A tryptophan, with its broad, flat ring, lies among the beta strands of our target, the iron-sulfur cluster assembly protein CyaY from Gammaproteobacteria. The binder is a nanobody, numbered sequentially rather than by an antibody scheme.

Target: MSLSNSQFHDLVDTTQINLEDIIDNSDVDIDIENSAGILTLTFENQHQLILSRQEPLKQLWLADRTGGFHFDYDSSQTAWYCAGTEQTLGQMLSDILLAHTQHNFDLSSL

Starting nanobody: QVQLQESGGGLVQAGGSLRLSCAASGNSFSIRHMGWYRQAPGKEREFVAAIYGEDITDYADSVKGRFTISRDNAKNTVYLQMNSLKPEDTAVYYCASLTTDYWGQGTQVTVSS

Computed backbone of the complex, before any changes:
Amino acid sequence: MSLSNSQFHDLVDTTQINLEDIIDNSDVDIDIENSAGILTLTFENQHQLILSRQEPLKQLWLADRTGGFHFDYDSSQTAWYCAGTEQTLGQMLSDILLAHTQHNFDLSSL
Amino acid sequence: QVQLQESGGGLVQAGGSLRLSCAASGNSFSIRHMGWYRQAPGKEREFVAAIYGEDITDYADSVKGRFTISRDNAKNTVYLQMNSLKPEDTAVYYCASLTTDYWGQGTQVTVSS
């Protein structure tokens, strides 16, 4: 059974809130903006990382100036999963945030 | 699938303007995250501008204030307005989908001094 529109948005909202909470509870200087369901992280060098949603495909999208990735929700793993990289959203975001900030974030809950 | 076609390149004198277009065929949602890149001979490809989601834009420092990316969802087209062009802007310009591996074939921009 695929996700309903409501279930999809609830999952994305929960994912975005959890990410915001983890970053807000850290001492790391990342500007966070959530507008119209799109989460934008702005780093010290002004580079941006965008977490957005694509309802018709039931996908969560992650993008920056180097490219983008899309994630499907995998209920067996209870995680957003990118088939192209064979990683979860949490695994990929941990690597991306480490590269930008030199800090390890535990994002396994995403 | 997405097919991308750039147009609008050409020869222009320094200080001039050009507008590049990137027409996408296929699914309209595919232009939601789009970017422009450029490559001069003997150099690595570099980021120029991106448009994400509804209206979030990003620019390389070297083009901020001179270049503007925009999108027309009705025409399934992304634009790059390039003003105050400099010889160092000379390159082949590519548009790309940021969520797939699809790239256009490129359009040459040559800025003479």

However believable they look, all the structures and binding effects here are computed, not measured. Each step mutates the incumbent, the best design so far.

Q: The starting nanobody has no reliable pose, so no contacts can be assigned. Which is predicted to bind more tightly, it or p.Phe29Asp/Asp58Glu, altered in CDR1 and CDR2?

A: The variant, by far, and it becomes the incumbent. Binder Glu58 forms a salt bridge with target Arg65, packs against it, and hydrogen-bonds to the target's Gln48 backbone. Binder Asp29 only grazes target Gln54 and Trp61. Glutamate's extra reach may matter, but the two mutations share the credit.

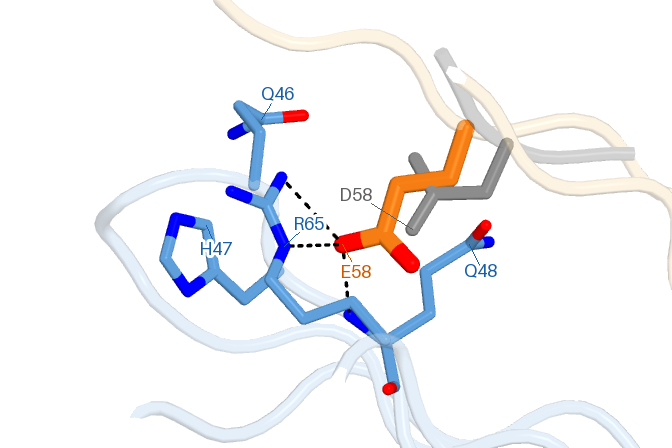
The p.Asp58Glu mutation near target Gln48 and Arg65, with the old side chain gray, the new one orange and target residues blue. Only one of the repeated predictions is pictured each time, with dashes for its possible hydrogen bonds; only those that persist from model to model count as bonds in the text.

Q: Binder Glu58 holds target Gln48 and Arg65. Should we expect p.Glu58Ile to gain binding?

A: No, it is predicted to lose binding. The nanobody docks differently, with Ile58 against target Trp61, Gly68 and His70. A hydrocarbon side chain cannot form the salt bridge that probably anchors the incumbent.

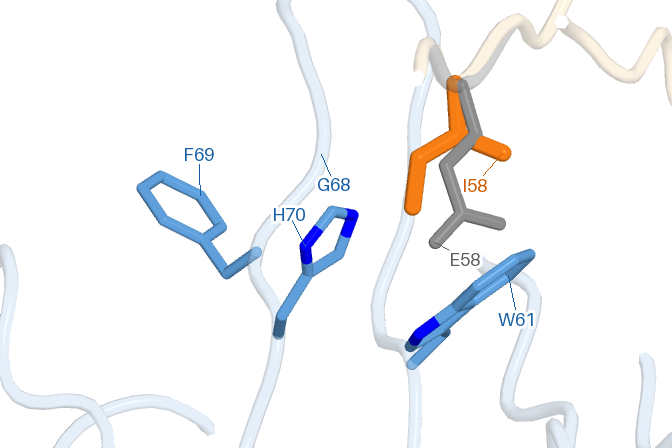
An overlay of p.Glu58Ile near target Trp61, Gly68 and His70.

Q: Binder Asp29 brushes target Gln54 and Trp61, while Ile56 in CDR2 rests on target Ile50. Which way does predicted binding move with p.Asp29Thr/Ile56Tyr?

A: Sharply downward, and no dependable pose remains. Tyrosine may be too bulky there, though we cannot separate the two effects.

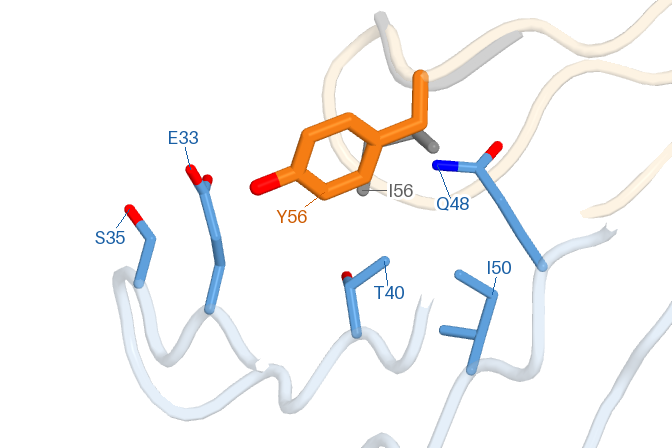
An overlay of p.Ile56Tyr near target Thr40, Gln48 and Ile50.

Q: Binder Tyr52 in CDR2 lies against target Ile50, Ala63 and Asp64 and hydrogen-bonds to the Arg65 backbone. Is p.Tyr52Asn predicted to bind better?

A: No, far worse, and the model cannot place it with confidence. Asparagine can hydrogen-bond, but presumably lacks the reach and surface of the tyrosine ring.

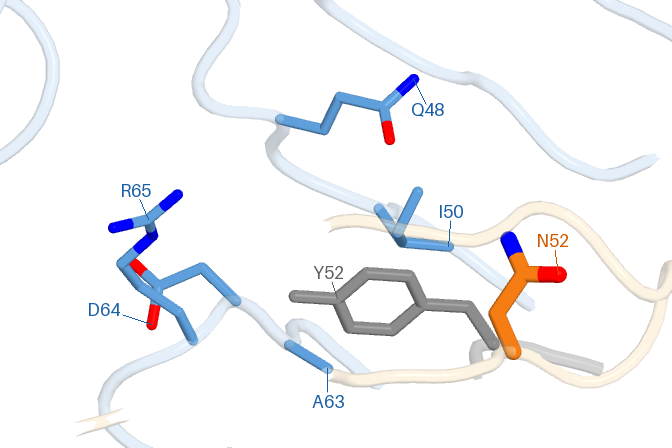
An overlay of p.Tyr52Asn near target Ile50, Ala63, Asp64 and Arg65.

Q: Binder Thr100 in CDR3 makes no consistent contact with the target. What does p.Thr100Asn do to predicted binding?

A: It enhances it, and the mutation is carried forward. Asn100 only skims target Trp61 and His70, too little to explain the gain.

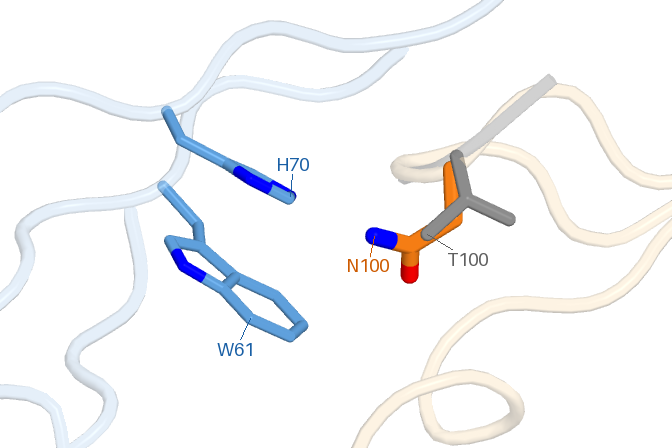
The p.Thr100Asn mutation beside target Trp61 and His70.

Q: Binder Asp29 now lightly touches target Gln54, Pro56 and Trp61. Is the computed binding of p.Asp29Lys stronger or weaker?

A: Weaker. Lys29 packs against target Pro56 and makes a backbone hydrogen bond to Gln54, so the contacts do not account for the loss. The charge reversal may contribute.

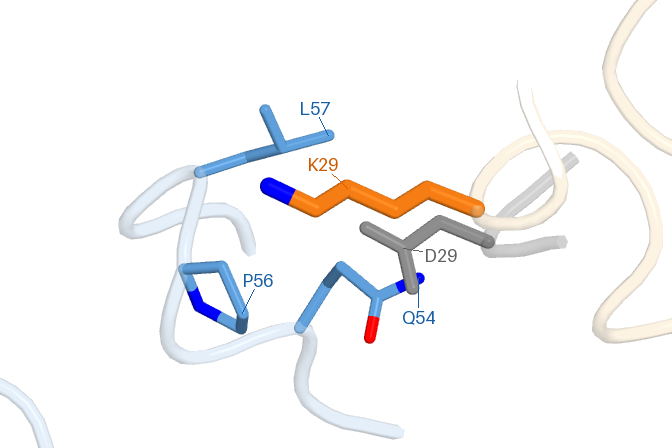
The p.Asp29Lys mutation beside target Gln54, Pro56 and Leu57.

Q: Binder Glu58 lies along target His47, Gln48 and Arg65, with its hydrogen bond and salt bridge intact. Compare p.Glu58His with the incumbent: which is modelled as binding more tightly?

A: The incumbent, by a wide margin. The pose changes, and His58 meets target Trp61, Gly68 and His70, hydrogen-bonding to the last. Polarity alone seems no substitute for a negative charge facing the arginine.

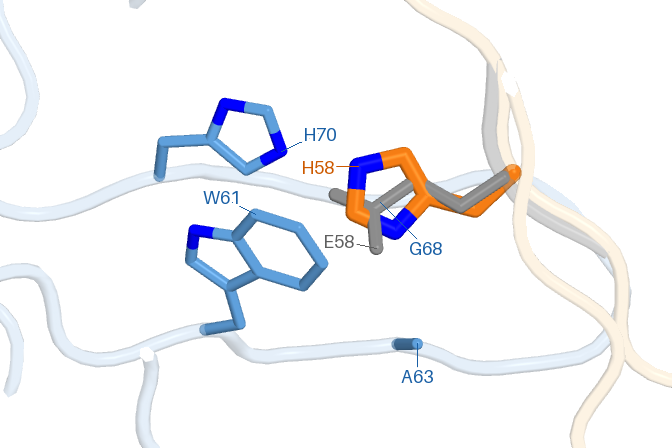
An overlay of p.Glu58His near target Trp61, Gly68 and His70.

Q: Binder Thr99 in CDR3 sits against target Trp61, Gly68 and His70, with a backbone hydrogen bond to His70. Does p.Thr99Met count as a predicted gain in binding?

A: Yes, a large one, giving a new incumbent. Met99 keeps those contacts and adds target Phe69. Binder Arg32 also settles onto target Trp61, and binder Leu98 onto target Gly67. Methionine's long, flexible, nonpolar chain probably fits this aromatic patch better than short, branched threonine.

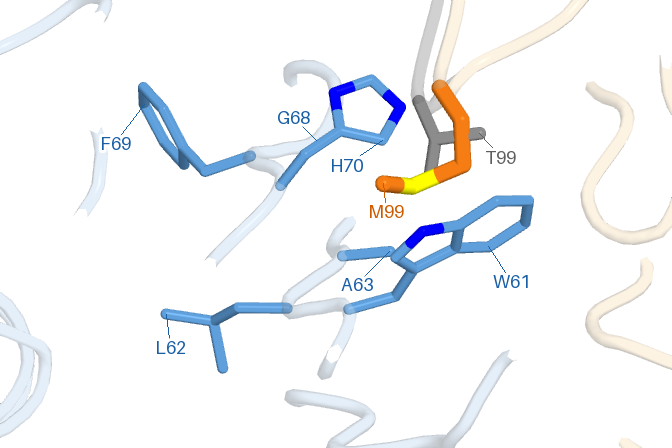
The p.Thr99Met mutation among target Trp61, Gly68, Phe69 and His70.

Q: Binder Arg32 in CDR1 leans on target Trp61 and hydrogen-bonds to Gln54 and the Arg53 backbone. Binder Tyr52 spans target Ile50, Ala63, Asp64 and Arg65. In which direction does p.Arg32Leu/Tyr52Leu send predicted binding?

A: Steeply downward. Leu32 retains target Trp61, and Leu52 retains target Ile50 and Asp64, but their hydrogen bonds vanish. Binder His33 loses its bond to target Ser52, and binder Glu58 its packing on target Gln48. New packing, of binder His33 on target Trp61 and binder Ile56 on target Thr40, apparently cannot compensate.

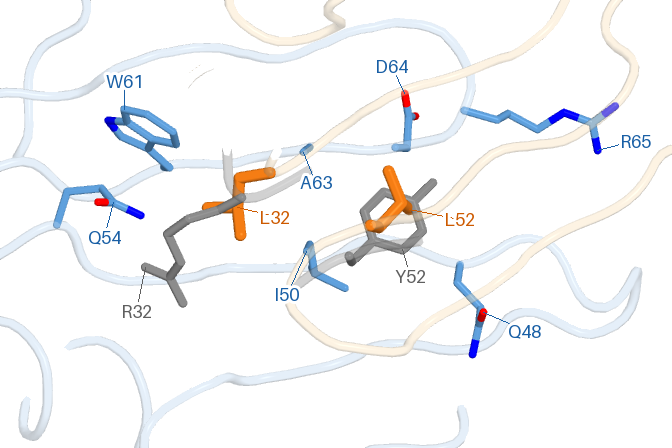
The p.Arg32Leu/Tyr52Leu pair near target Ile50, Gln54, Trp61 and Asp64.

Q: Binder Tyr52 has those same partners, while Ile56 grazes target Ile38, Thr40, Gln48 and Ile50. Do we expect better binding from p.Tyr52Arg/Ile56Tyr?

A: No, the prediction is much worse, with no trustworthy pose. Arginine would put a positive charge near target Arg65 and tyrosine adds bulk, so either could be responsible.

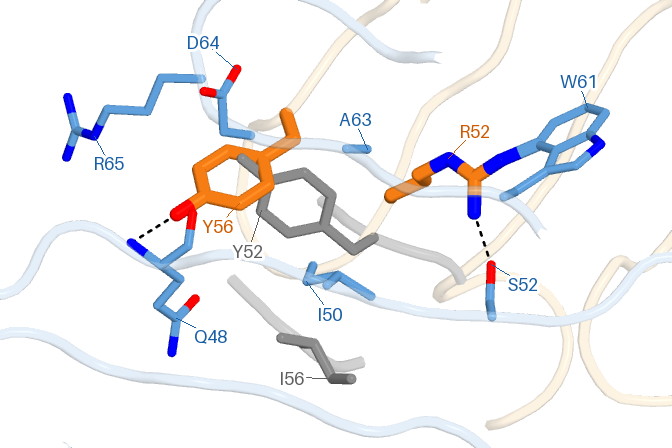
An overlay of p.Tyr52Arg/Ile56Tyr near target Ile50, Asp64 and Arg65.

Q: Binder Gly53 in CDR2 has no regular partner on the target. How does p.Gly53Ser affect computed binding?

A: It leaves it about unchanged, and the incumbent stays. Ser53 brushes target Ile38 and Ser52, while binder Glu54 gains packing on target Ile38 and binder Ile56 on target Ile50. There seems to be room for a small side chain, but little reward.

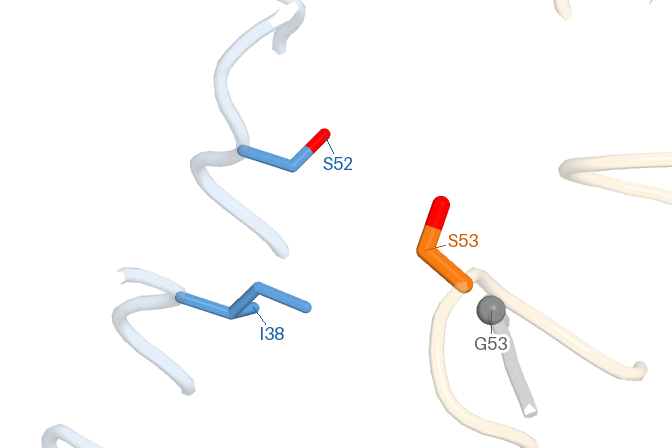
The p.Gly53Ser mutation beside target Ile38 and Ser52.

Q: Binder Ile56 lightly touches target Ile38, Thr40, Gln48 and Ile50. Which word fits the predicted binding of p.Ile56Phe, stronger or weaker?

A: Weaker, greatly so. Phe56 packs against target Glu33, Ile38 and Thr40, but binder Arg32 loses its packing on target Trp61, and binder His33 and Tyr52 lose theirs on target Ala63. The ring may prop the interface open, which would also fit both variants carrying Tyr56.

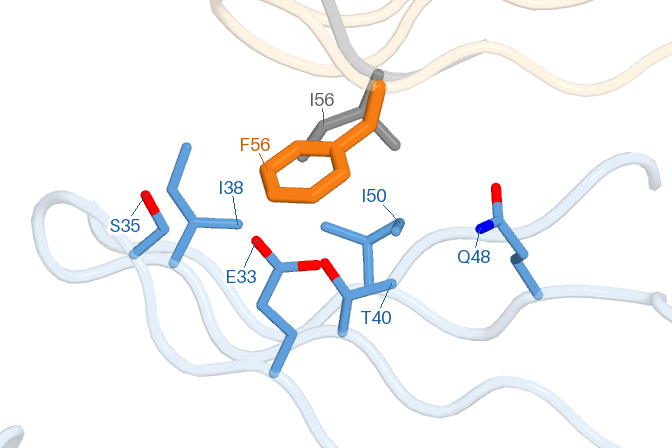
The p.Ile56Phe mutation near target Glu33, Ile38 and Thr40.

Q: Binder Arg32 engages target Arg53, Gln54 and Trp61, and binder Glu58 engages target His47, Gln48 and Arg65. Which should bind more tightly in the model, p.Arg32Thr/Glu58His or the incumbent?

A: The incumbent, easily. In a different pose, Thr32 has no stable contact, while His58 touches target Gln87 and hydrogen-bonds to the Thr85 backbone. Histidine at 58 is damaging by itself, so we learn little about position 32.

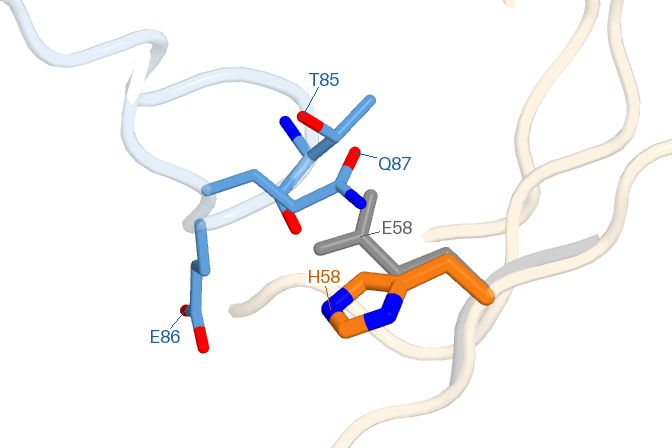
An overlay of p.Glu58His near target Thr85, Glu86 and Gln87.

Q: Binder Glu58 again starts out bridging target Gln48 and Arg65. Would you call p.Glu58Asn a predicted gain of binding?

A: No, it is a heavy predicted loss, with no credible pose. Shorter and uncharged, asparagine presumably cannot hold the arginine.

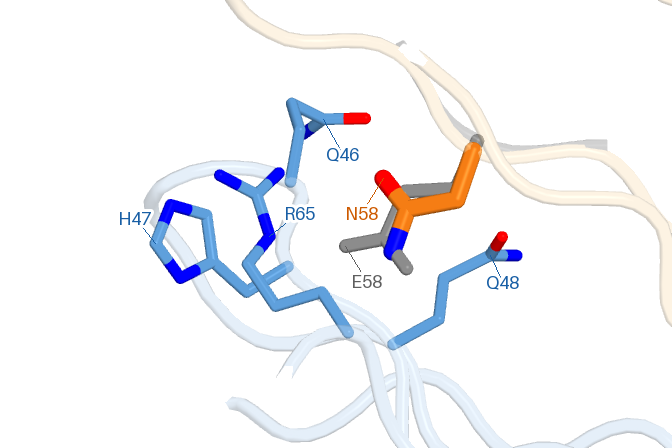
An overlay of p.Glu58Asn near target His47, Gln48 and Arg65.

Q: Binder Arg32 bonds to target Arg53 and Gln54, binder Tyr52 bonds to target Arg65, and both supply packing. Where does predicted binding go with p.Arg32Gln/Tyr52Val?

A: Far downward, and the docking becomes uncertain. Both side chains shorten and may miss their partners, but this pair cannot apportion the loss.

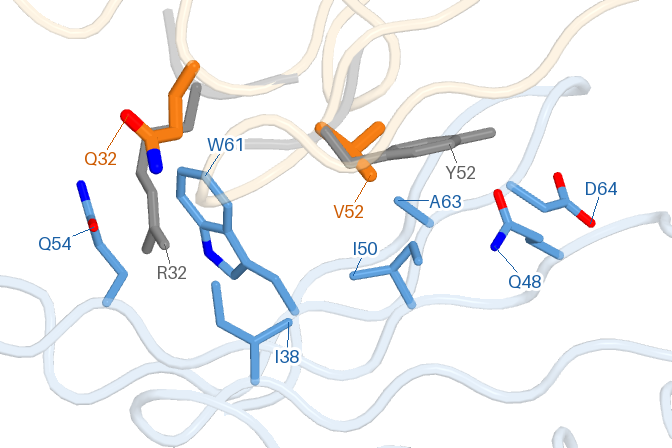
An overlay of p.Arg32Gln/Tyr52Val near target Ile50, Gln54, Trp61 and Asp64.

Q: Binder Tyr52 covers target Ile50, Ala63 and Asp64 and reaches the Arg65 backbone. With p.Tyr52Val alone, is modelled binding better?

A: No, far worse, again without a reliable pose. This mutation is enough for a large loss even with binder Arg32 intact, probably because valine offers neither ring nor hydroxyl.

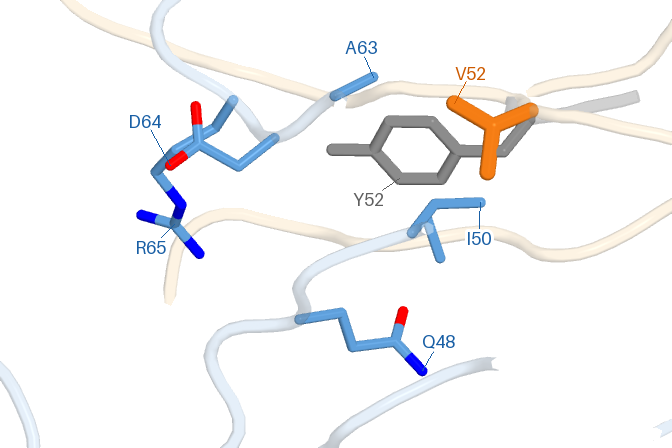
An overlay of p.Tyr52Val near target Ile50, Ala63, Asp64 and Arg65.

The best design overall is p.Phe29Asp/Asp58Glu/Thr99Met/Thr100Asn, which has a confidently modelled interface and is predicted to bind far better than the start.

Final nanobody: QVQLQESGGGLVQAGGSLRLSCAASGNSDSIRHMGWYRQAPGKEREFVAAIYGEDITEYADSVKGRFTISRDNAKNTVYLQMNSLKPEDTAVYYCASLMNDYWGQGTQVTVSS

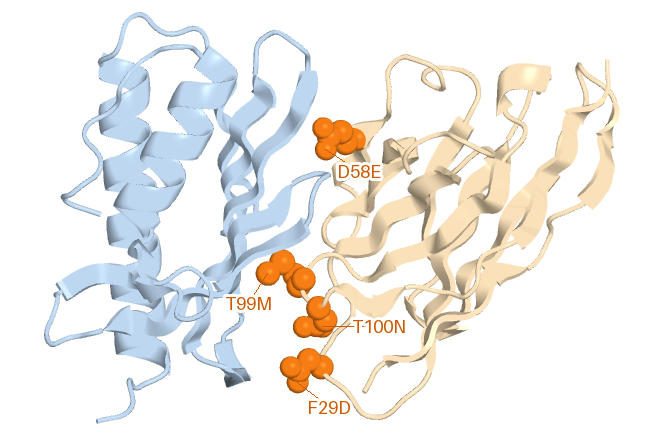
The final complex, with the target pale blue, the binder pale orange and the side chains that differ from the start as orange spheres.

So what does this target want? The predictions favor surrounding its Arg65. Binder position 58 supplies a glutamate for the salt bridge, and position 52 a tyrosine that covers target Ile50, Ala63 and Asp64 while bonding to the arginine's backbone. The binder's framework joins in, with Tyr37 bonding to that backbone and Phe47 packing against the arginine.

On the target's Trp61, Phe69 and His70 patch, the predictions favor a flexible, nonpolar methionine at binder position 99, beside Leu98, which pairs backbone to backbone with target Gly68. Binder Arg32 and His33 add hydrogen bonds to target Arg53, Gln54 and Ser52, though neither is tested alone. Asparagine is preferred to threonine at binder position 100, for unclear reasons.

In the binder, the predictions argue against losing the glutamate at 58 or the tyrosine at 52, against an aromatic ring at 56, and against lysine at 29. A new contact seems to be worth little if it displaces the ones that hold the pose.